# Shaping a nanobody against a DUF3293 protein

A phenylalanine sits on a helix of the target, with charged and oily side chains for neighbours. That target is a DUF3293 domain-containing protein from Burkholderiaceae, and the binder is a nanobody. Every structure and binding verdict here comes from computation, not experiment.

Target sequence: MDIRTKYEKLYKAATYKIHSVPPIPLKIDERNPELVKLMKKHQLKNAAIITPCNPGSCKMPMDYNERRIEFFKEILEQRKYFYLPADNCDKETGHWHEPSFWITDIRLPEAKQLAIDFGQNAFVYTTSYAAPRLIWLIKEKR

Starting nanobody: EVQLVESGGGLVQAGGSLRLSCVASGIIVSTRIMAWYRQPPGNERDWVATIYQDTTIYADSVKGRFTVSRDNAKNTLYLQMNSLEPEDTATYYCWDFARVIWGQGTLVTVSS

The two are predicted to dock like this:
Amino acid sequence: MDIRTKYEKLYKAATYKIHSVPPIPLKIDERNPELVKLMKKHQLKNAAIITPCNPGSCKMPMDYNERRIEFFKEILEQRKYFYLPADNCDKETGHWHEPSFWITDIRLPEAKQLAIDFGQNAFVYTTSYAAPRLIWLIKEKR
Amino acid sequence: EVQLVESGGGLVQAGGSLRLSCVASGIIVSTRIMAWYRQPPGNERDWVATIYQDTTIYADSVKGRFTVSRDNAKNTLYLQMNSLEPEDTATYYCWDFARVIWGQGTLVTVSS
């Protein structure tokens, strides 16, 4: 079973919250007028929600994830990306809660590479003109 | 498939130096976020340093004494440890941020 088949239903069921003021909860493939309004107000076309935590959806100890979060922030700041805190959770069960970041003005190739470097299966791409969508990071077989 | 093999540990006197190596296969070290961790005897693993492209960060306890580097031709990550203290005694592990598997590590013992 490939990674997408294993996790797609779970990832689409999650709520992805951007910690703006007020917070904006997103669902995959559902257009969000408040997100569009925020992005257009600030002339943003592209953004991504990426978690540095739990590579491959393997839950890691809190200390391990804290180091990943700190390094992720260092990379974003050194590359001059503006970002807001975000998280994703399974609101139906409450069993999964993951810190993440909403990163603005990041182009799709750069977002893909960053997510790959942190071992993620997928991330959320957010634009001012379409619903949030999952971008899958499928490893090619050799 | 993916392997990280640490080496270069041993017994060294306080104030001495040692260089650890982490030889990788199945990944290209220069394209990855790589880290060093250490596990002192009877304690949990502590983060030591992380390197990615031009960015390197160190734990406060080793800053100024330890240096991380890479040799891309050998696909190898290094940890140069100078001014070693008995508190640096630990098993040292290298780590690829995209992986969840620890290797065997290499033991460093610093005597007074």
């Amino acid at each position: 079973m490939d990674i997408r088949t294993k996790y797609e239903k779970l990832y689409k069921a999650a709520t992805y919250k951007i910690h703006s003021v007020p917070p904006i909860p997103l669902k995959i493939d559902e257009r969000n007028p408040e997100l569009v309004k925020l992005m257009k107000k600030h002339q943003l076309k592209n953004a991504a929600i990426i978690t540095p935590c739990n590579p491959g959806s393997c839950k890691m100890p809190m200390d391990y994830n804290e180091r990943r979060i700190e390094f992720f922030k260092e990379i974003l700041e050194q590359r001059k990306y503006f970002y807001l805190p975000a998280d994703n959770c399974d609101k139906e069960t409450g069993h999964w809660h993951e810190p993440s970041f909403w990163i603005t003005d990041i182009r799709l190739p750069e977002a893909k590479q960053l997510a790959i470097d942190f071992g993620q299966n997928a991330f959320v791409y957010t634009t001012s003109y379409a619903a949030p969508r999952l971008i899958w990071l499928i490893k090619e077989k050799r | 498939e993916v392997q990280l093999v640490e080496s270069g540990g041993g017994l060294v006197q306080a104030g001495g130096s040692l260089r650890l190596s982490c030889v990788a296969s199945g990944i290209i070290v220069s394209t990855r976020i790589m880290a060093w961790y250490r596990q002192p005897p009877g304690n949990e693993r502590d983060w030591v340093a992380t390197i990615y492209q031009d960015t390197t960060i160190y734990a406060d306890s080793v800053k100024g004494r330890f240096t991380v580097s890479r040799d891309n031709a050998k696909n190898t990550l290094y940890l140069q440890m100078n001014s070693l203290e008995p508190e640096d005694t630990a098993t040292y592990y290298c780590w690829d941020f995209a992986r969840v598997i620890w290797g065997q590590g290499t033991l460093v013992t610093v005597s007074s």

Residues are numbered sequentially along each chain, not by an antibody scheme. Each step makes one or more swaps in the current lead, the best design so far. The starting nanobody has no reliably modelled position on the target.

## Step 1: F97K and R99Y

Does binding survive F97K and R99Y intact?

Prediction: No, it weakens. These CDR3 swaps trade an aromatic ring for a positive charge at one position and do the reverse at the other. Neither design docks convincingly, so contacts cannot explain the decline. Both swaps are dropped.

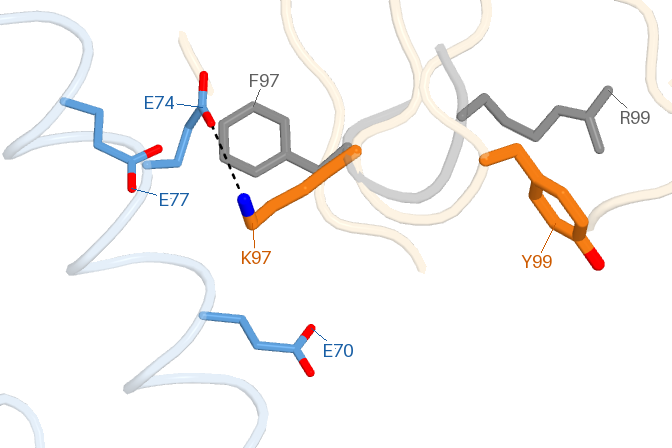
F97K and R99Y near target Glu70, Glu74 and Glu77, with the old binder laid onto the new pose, old side chains gray, new ones orange and target residues blue. Throughout, dashed lines are the polar contacts of just the one model drawn; the text counts only contacts that most of the models share.

## Step 2: F97V

Does the F97V variant hold on to the target more tightly?

Prediction: Seemingly not; its grip loosens. Valine keeps this CDR3 position hydrophobic but offers much less surface than phenylalanine. That may be the cost, though the placement remains too uncertain to tell. Phe97 stays.

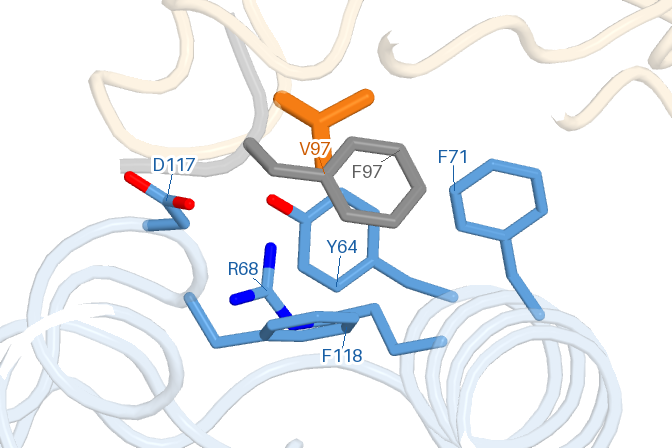
F97V with target Tyr64, Arg68, Phe71, Asp117 and Phe118.

## Step 3: Y52V

Can Y52V be regarded as beneficial for engaging the target?

Prediction: No, it is detrimental. The swap takes a ring and a hydroxyl out of CDR2. With no dependable model of either complex, the loss cannot be traced to a contact, and Tyr52 is retained.

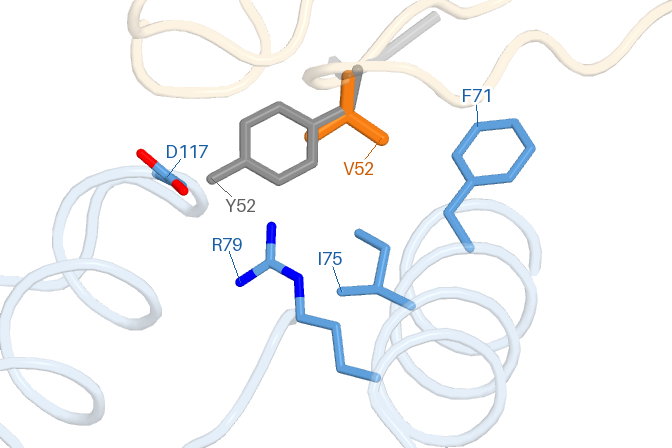
Y52V with target Phe71, Ile75, Arg79 and Asp117.

## Step 4: T55I

Is the T55I variant worse at binding than the current lead?

Prediction: No, it's better. The nanobody now settles into a credible pose, with Ile55 in CDR2 resting against the target's Phe71, Ile75 and Gln78. Isoleucine is branched like threonine but larger and wholly nonpolar, which probably suits this oily stretch of helix. T55I is carried forward.

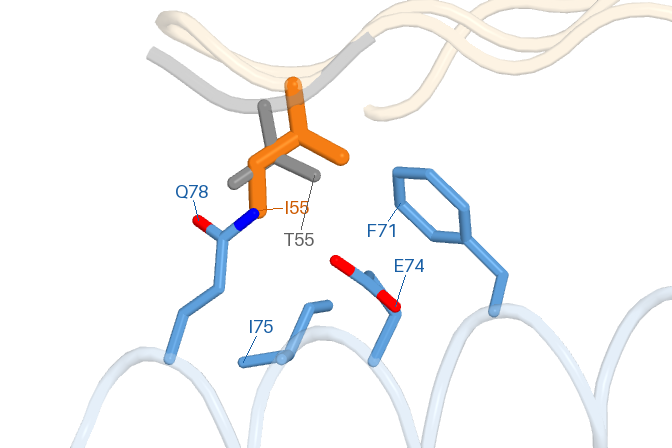
T55I with target Phe71, Glu74, Ile75 and Gln78.

## Step 5: T50L and Y52L

Does the variant with T50L and Y52L represent an improvement in binding?

Prediction: No, a large regression. In the current lead, both CDR2 residues lean on the target's Phe71. Tyr52 also meets target Ile75 and Asp117, and hydrogen-bonds to Arg79 and Asp117. With the leucines, the pose becomes unreliable. Losing the ring or crowding position 50 could be responsible, and neither swap is kept.

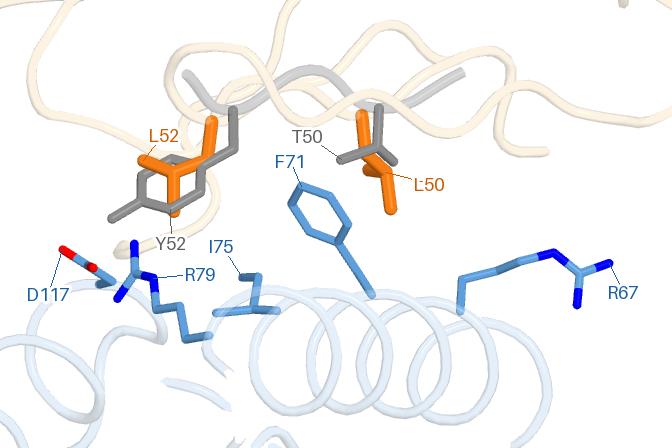
T50L and Y52L with target Arg67, Phe71, Ile75, Arg79 and Asp117.

## Step 6: I55R and W95S

Does binding come through I55R and W95S intact?

Prediction: No, it weakens sharply. Beforehand, Ile55 covers the target's Phe71, Ile75 and Gln78, while Trp95 in CDR3 lies against target Met60 and Tyr64. Afterwards no clear docking position remains. A charge on the oily patch is a plausible cause, but the tryptophan's removal may also contribute. The current lead stands.

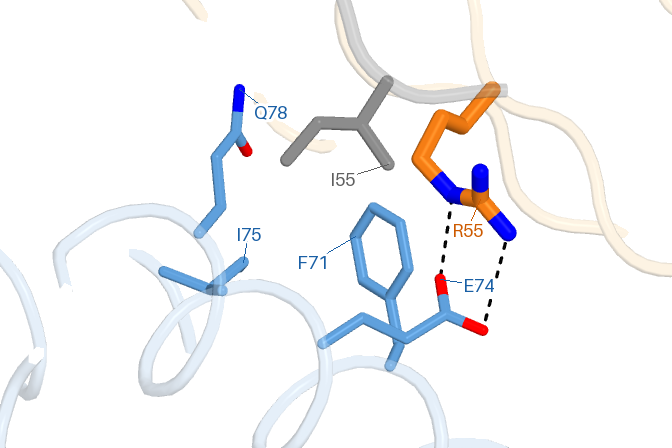
I55R with target Phe71, Glu74, Ile75 and Gln78.

## Step 7: I57K and R99L

Does the variant with I57K and R99L grip the target more tightly?

Prediction: Seemingly yes. Lys57 in CDR2 lies against the target's Phe71, as isoleucine did, and brings a positive charge near target Glu74. In CDR3, Arg99 only grazed target Pro55, and Leu99 makes no lasting contact. Better charge matching could help, but the contacts do not account for the gain or assign it to either swap. Both join the current lead.

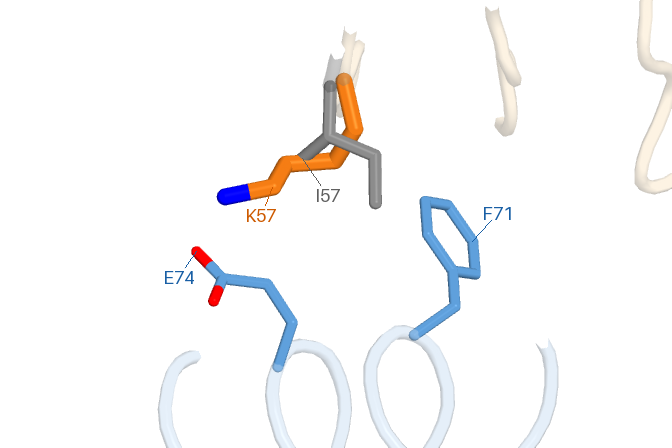
I57K with target Phe71 and Glu74.

## Step 8: T50V and Y52F

Can T50V and Y52F be regarded as beneficial for engagement?

Prediction: No, together they are inconsequential. The binder's Val50, close to threonine in shape, still touches the target's Phe71. Phe52 preserves the packing on target Phe71 and Ile75 but gives up tyrosine's hydrogen bonds to Arg79 and Asp117. This suggests that the ring matters more than the hydroxyl, although valine could be masking a loss. The current lead is unchanged.

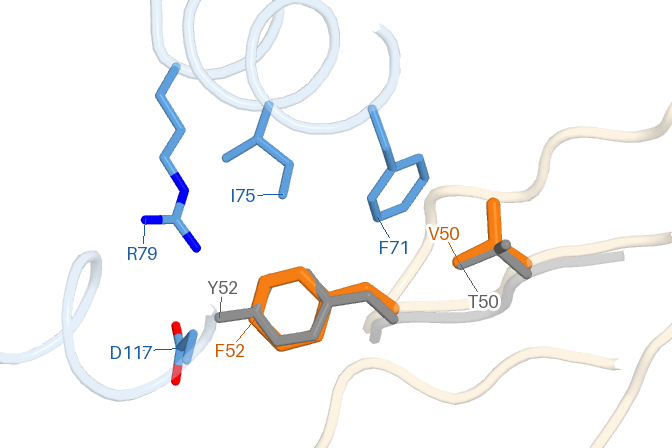
T50V and Y52F with target Phe71, Ile75, Arg79 and Asp117.

## Step 9: D54L and F97D

Is the variant with D54L and F97D a worse binder than the current lead?

Prediction: Yes, worse. Position 54 in CDR2 merely brushes the target's Gln78 either way. Phe97 packs against target Arg68 and Phe118, and its backbone hydrogen-bonds to Arg68. Asp97 instead forms a salt bridge with Arg68 and shifts its packing and backbone bond to target Tyr64.

The changes spread: the binder's Ile55 picks up target Glu74, but its Ile33 loses Phe71 and Asp117, and its Tyr37 loses Tyr64. The salt bridge apparently fails to repay the lost packing, though D54L may share the blame. Both swaps are discarded.

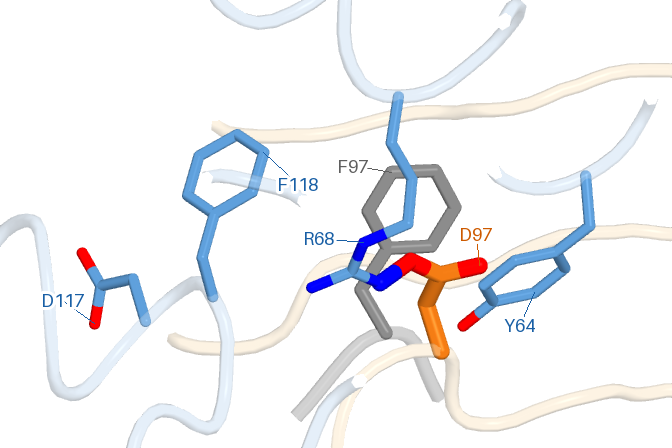
F97D with target Tyr64, Arg68, Asp117 and Phe118.

## Step 10: T31E

Does T31E improve binding to the target?

Prediction: No; binding is neither better nor worse. Threonine and glutamate at this CDR1 position both make only glancing contact with the target's Asp117, probably too little for the added negative charge to matter. Thr31 stays.

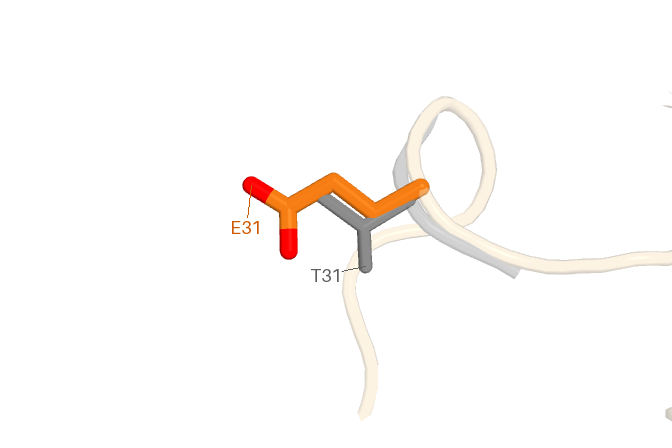
T31E, with no target residue close enough to be drawn.

## Step 11: Y52R

Does binding survive Y52R intact?

Prediction: No, it weakens greatly. Tyr52's packing and hydrogen bonds give way to a complex with no trustworthy pose. Arginine could in principle pair with the target's Asp117, but it would also bring charge close to Arg79 and to the nonpolar Phe71 and Ile75. Since valine also fares poorly here, an aromatic ring looks like the requirement. Tyr52 remains.

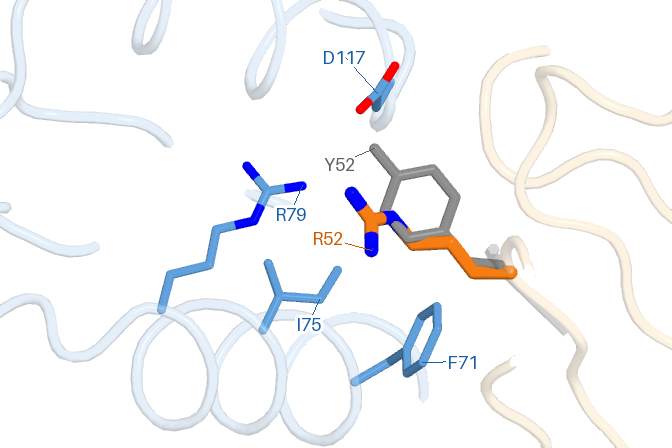
Y52R with target Phe71, Ile75, Arg79 and Asp117.

## Step 12: M34I and W95L

Does the variant with M34I and W95L hold the target more tightly?

Prediction: Seemingly yes, and by a wide margin. Position 34 in CDR1 has no persistent target contact before or after. Leu95 gives up tryptophan's packing on the target's Met60 and Tyr64, while the binder's Lys57 gains contact with target Glu74.

These contacts hardly explain so large a gain. The swaps may let the loops seat better, but neither is tested alone. Both are carried forward.

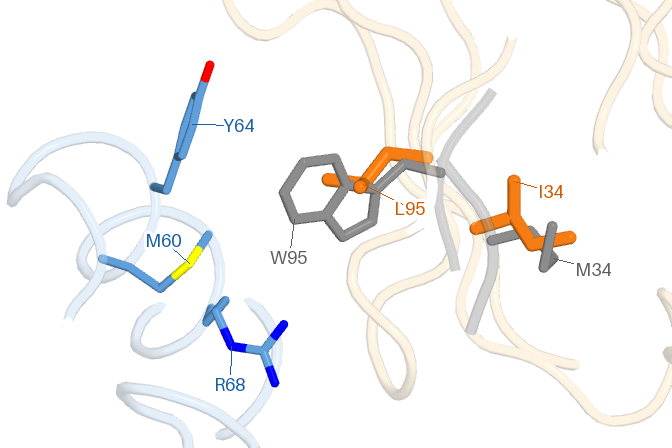
M34I and W95L with target Met60, Tyr64 and Arg68.

## Step 13: R32Y and K57N

Can R32Y and K57N be considered beneficial for engaging the target?

Prediction: No, they are strongly detrimental. In the current lead, Arg32 in CDR1 forms a salt bridge with the target's Glu140, and Lys57 forms one with target Glu74. Tyr32 only skims target Glu140 and Arg142, and Asn57 retains just the contact with Phe71. Losing these charge pairs probably explains the drop, though their shares are unknown. Arg32 and Lys57 stay.

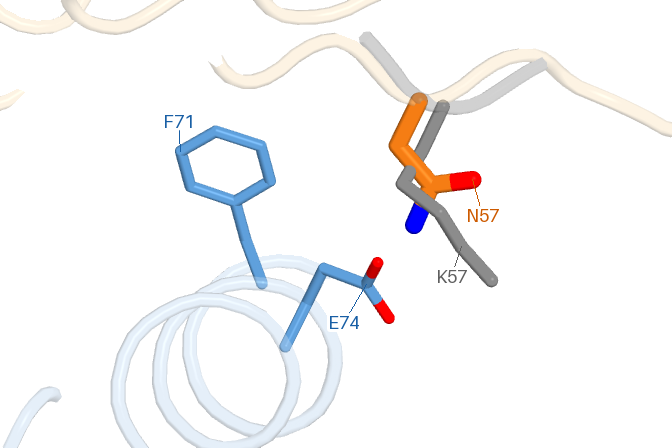
K57N with target Phe71 and Glu74.

## Step 14: L99R and V100G

Is the variant with L99R and V100G worse at binding than the current lead?

Prediction: Yes, far worse. In CDR3, Leu99 lightly touches the target's Glu140, Lys141 and Arg142. Arg99 packs against Glu140 and hydrogen-bonds to its backbone, but sits near the like charge of Arg142. Meanwhile the binder's Val100 covers target Pro55 and Met60, whereas glycine scarcely reaches Pro55. Repulsion, lost packing or a floppier loop could each outweigh the new bond. Neither swap is adopted.

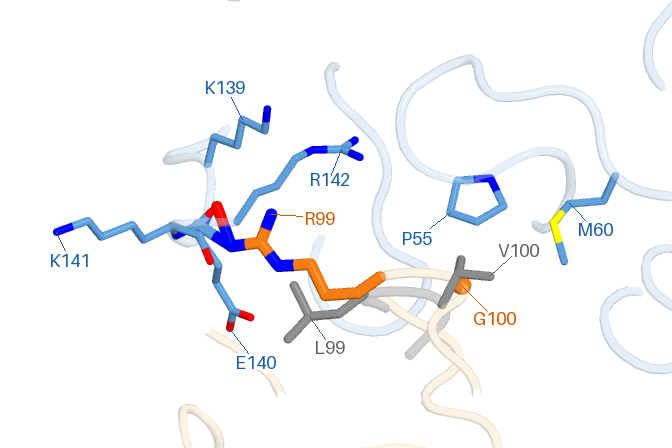
L99R and V100G with target Pro55, Met60, Glu140, Lys141 and Arg142.

## Step 15: I33V

Does the I33V variant represent an improvement in binding?

Prediction: No; binding is about the same. Ile33 in CDR1 contacts the target's Phe71, Asp117 and Phe118. The shorter valine lets go of Asp117 but keeps both rings, which appear to be the partners that count. Ile33 is retained.

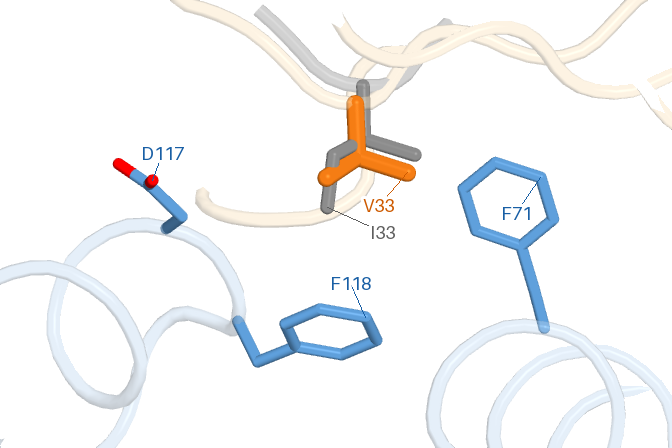
I33V with target Phe71, Asp117 and Phe118.

## The final design

The best design overall is the one from step 12, carrying M34I, T55I, I57K, W95L and R99L. It is predicted to bind far better than the start, through a confidently modelled interface.

Final nanobody: EVQLVESGGGLVQAGGSLRLSCVASGIIVSTRIIAWYRQPPGNERDWVATIYQDITKYADSVKGRFTVSRDNAKNTLYLQMNSLEPEDTATYYCLDFALVIWGQGTLVTVSS

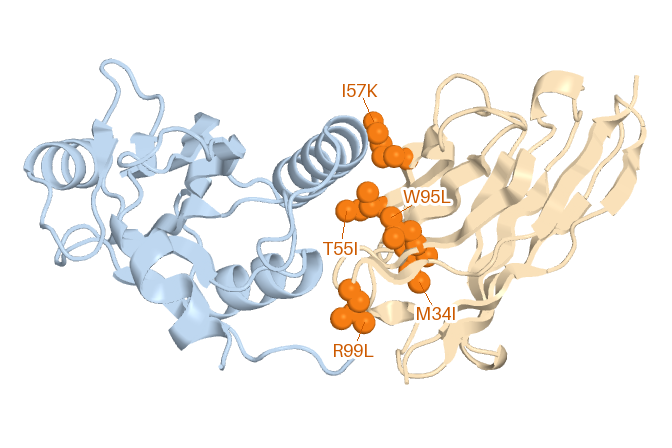
The whole final complex, with the target pale blue, the binder pale orange and side chains that differ from the start as orange spheres.

## What does this target want from a binder?

The predictions favor surrounding the target's Phe71 with the binder's Ile33, Thr50, Tyr52, Ile55 and Lys57. They prefer an aromatic ring at binder position 52 and a branched hydrophobe at 55, while 33 accepts isoleucine or valine. Beside this core, Tyr52 hydrogen-bonds to target Asp117 and the binder's Gln53 to Arg79.

In CDR3, they favor Phe97 against target Arg68 and Phe118, and Val100 against Pro55 and Met60. The framework adds Tyr37 and Trp102 on target Tyr64, and Trp47 on Arg67. Positive side chains at binder positions 32 and 57 suit target Glu140 and Glu74. Ile34 and Leu95 are favored as a pair, despite having no steady target contact.

The predictions argue against losing the rings at 52 or 97 and, less certainly because the swaps come in pairs, against charge at 55, removing the salt bridges, or combining arginine at 99 with glycine at 100.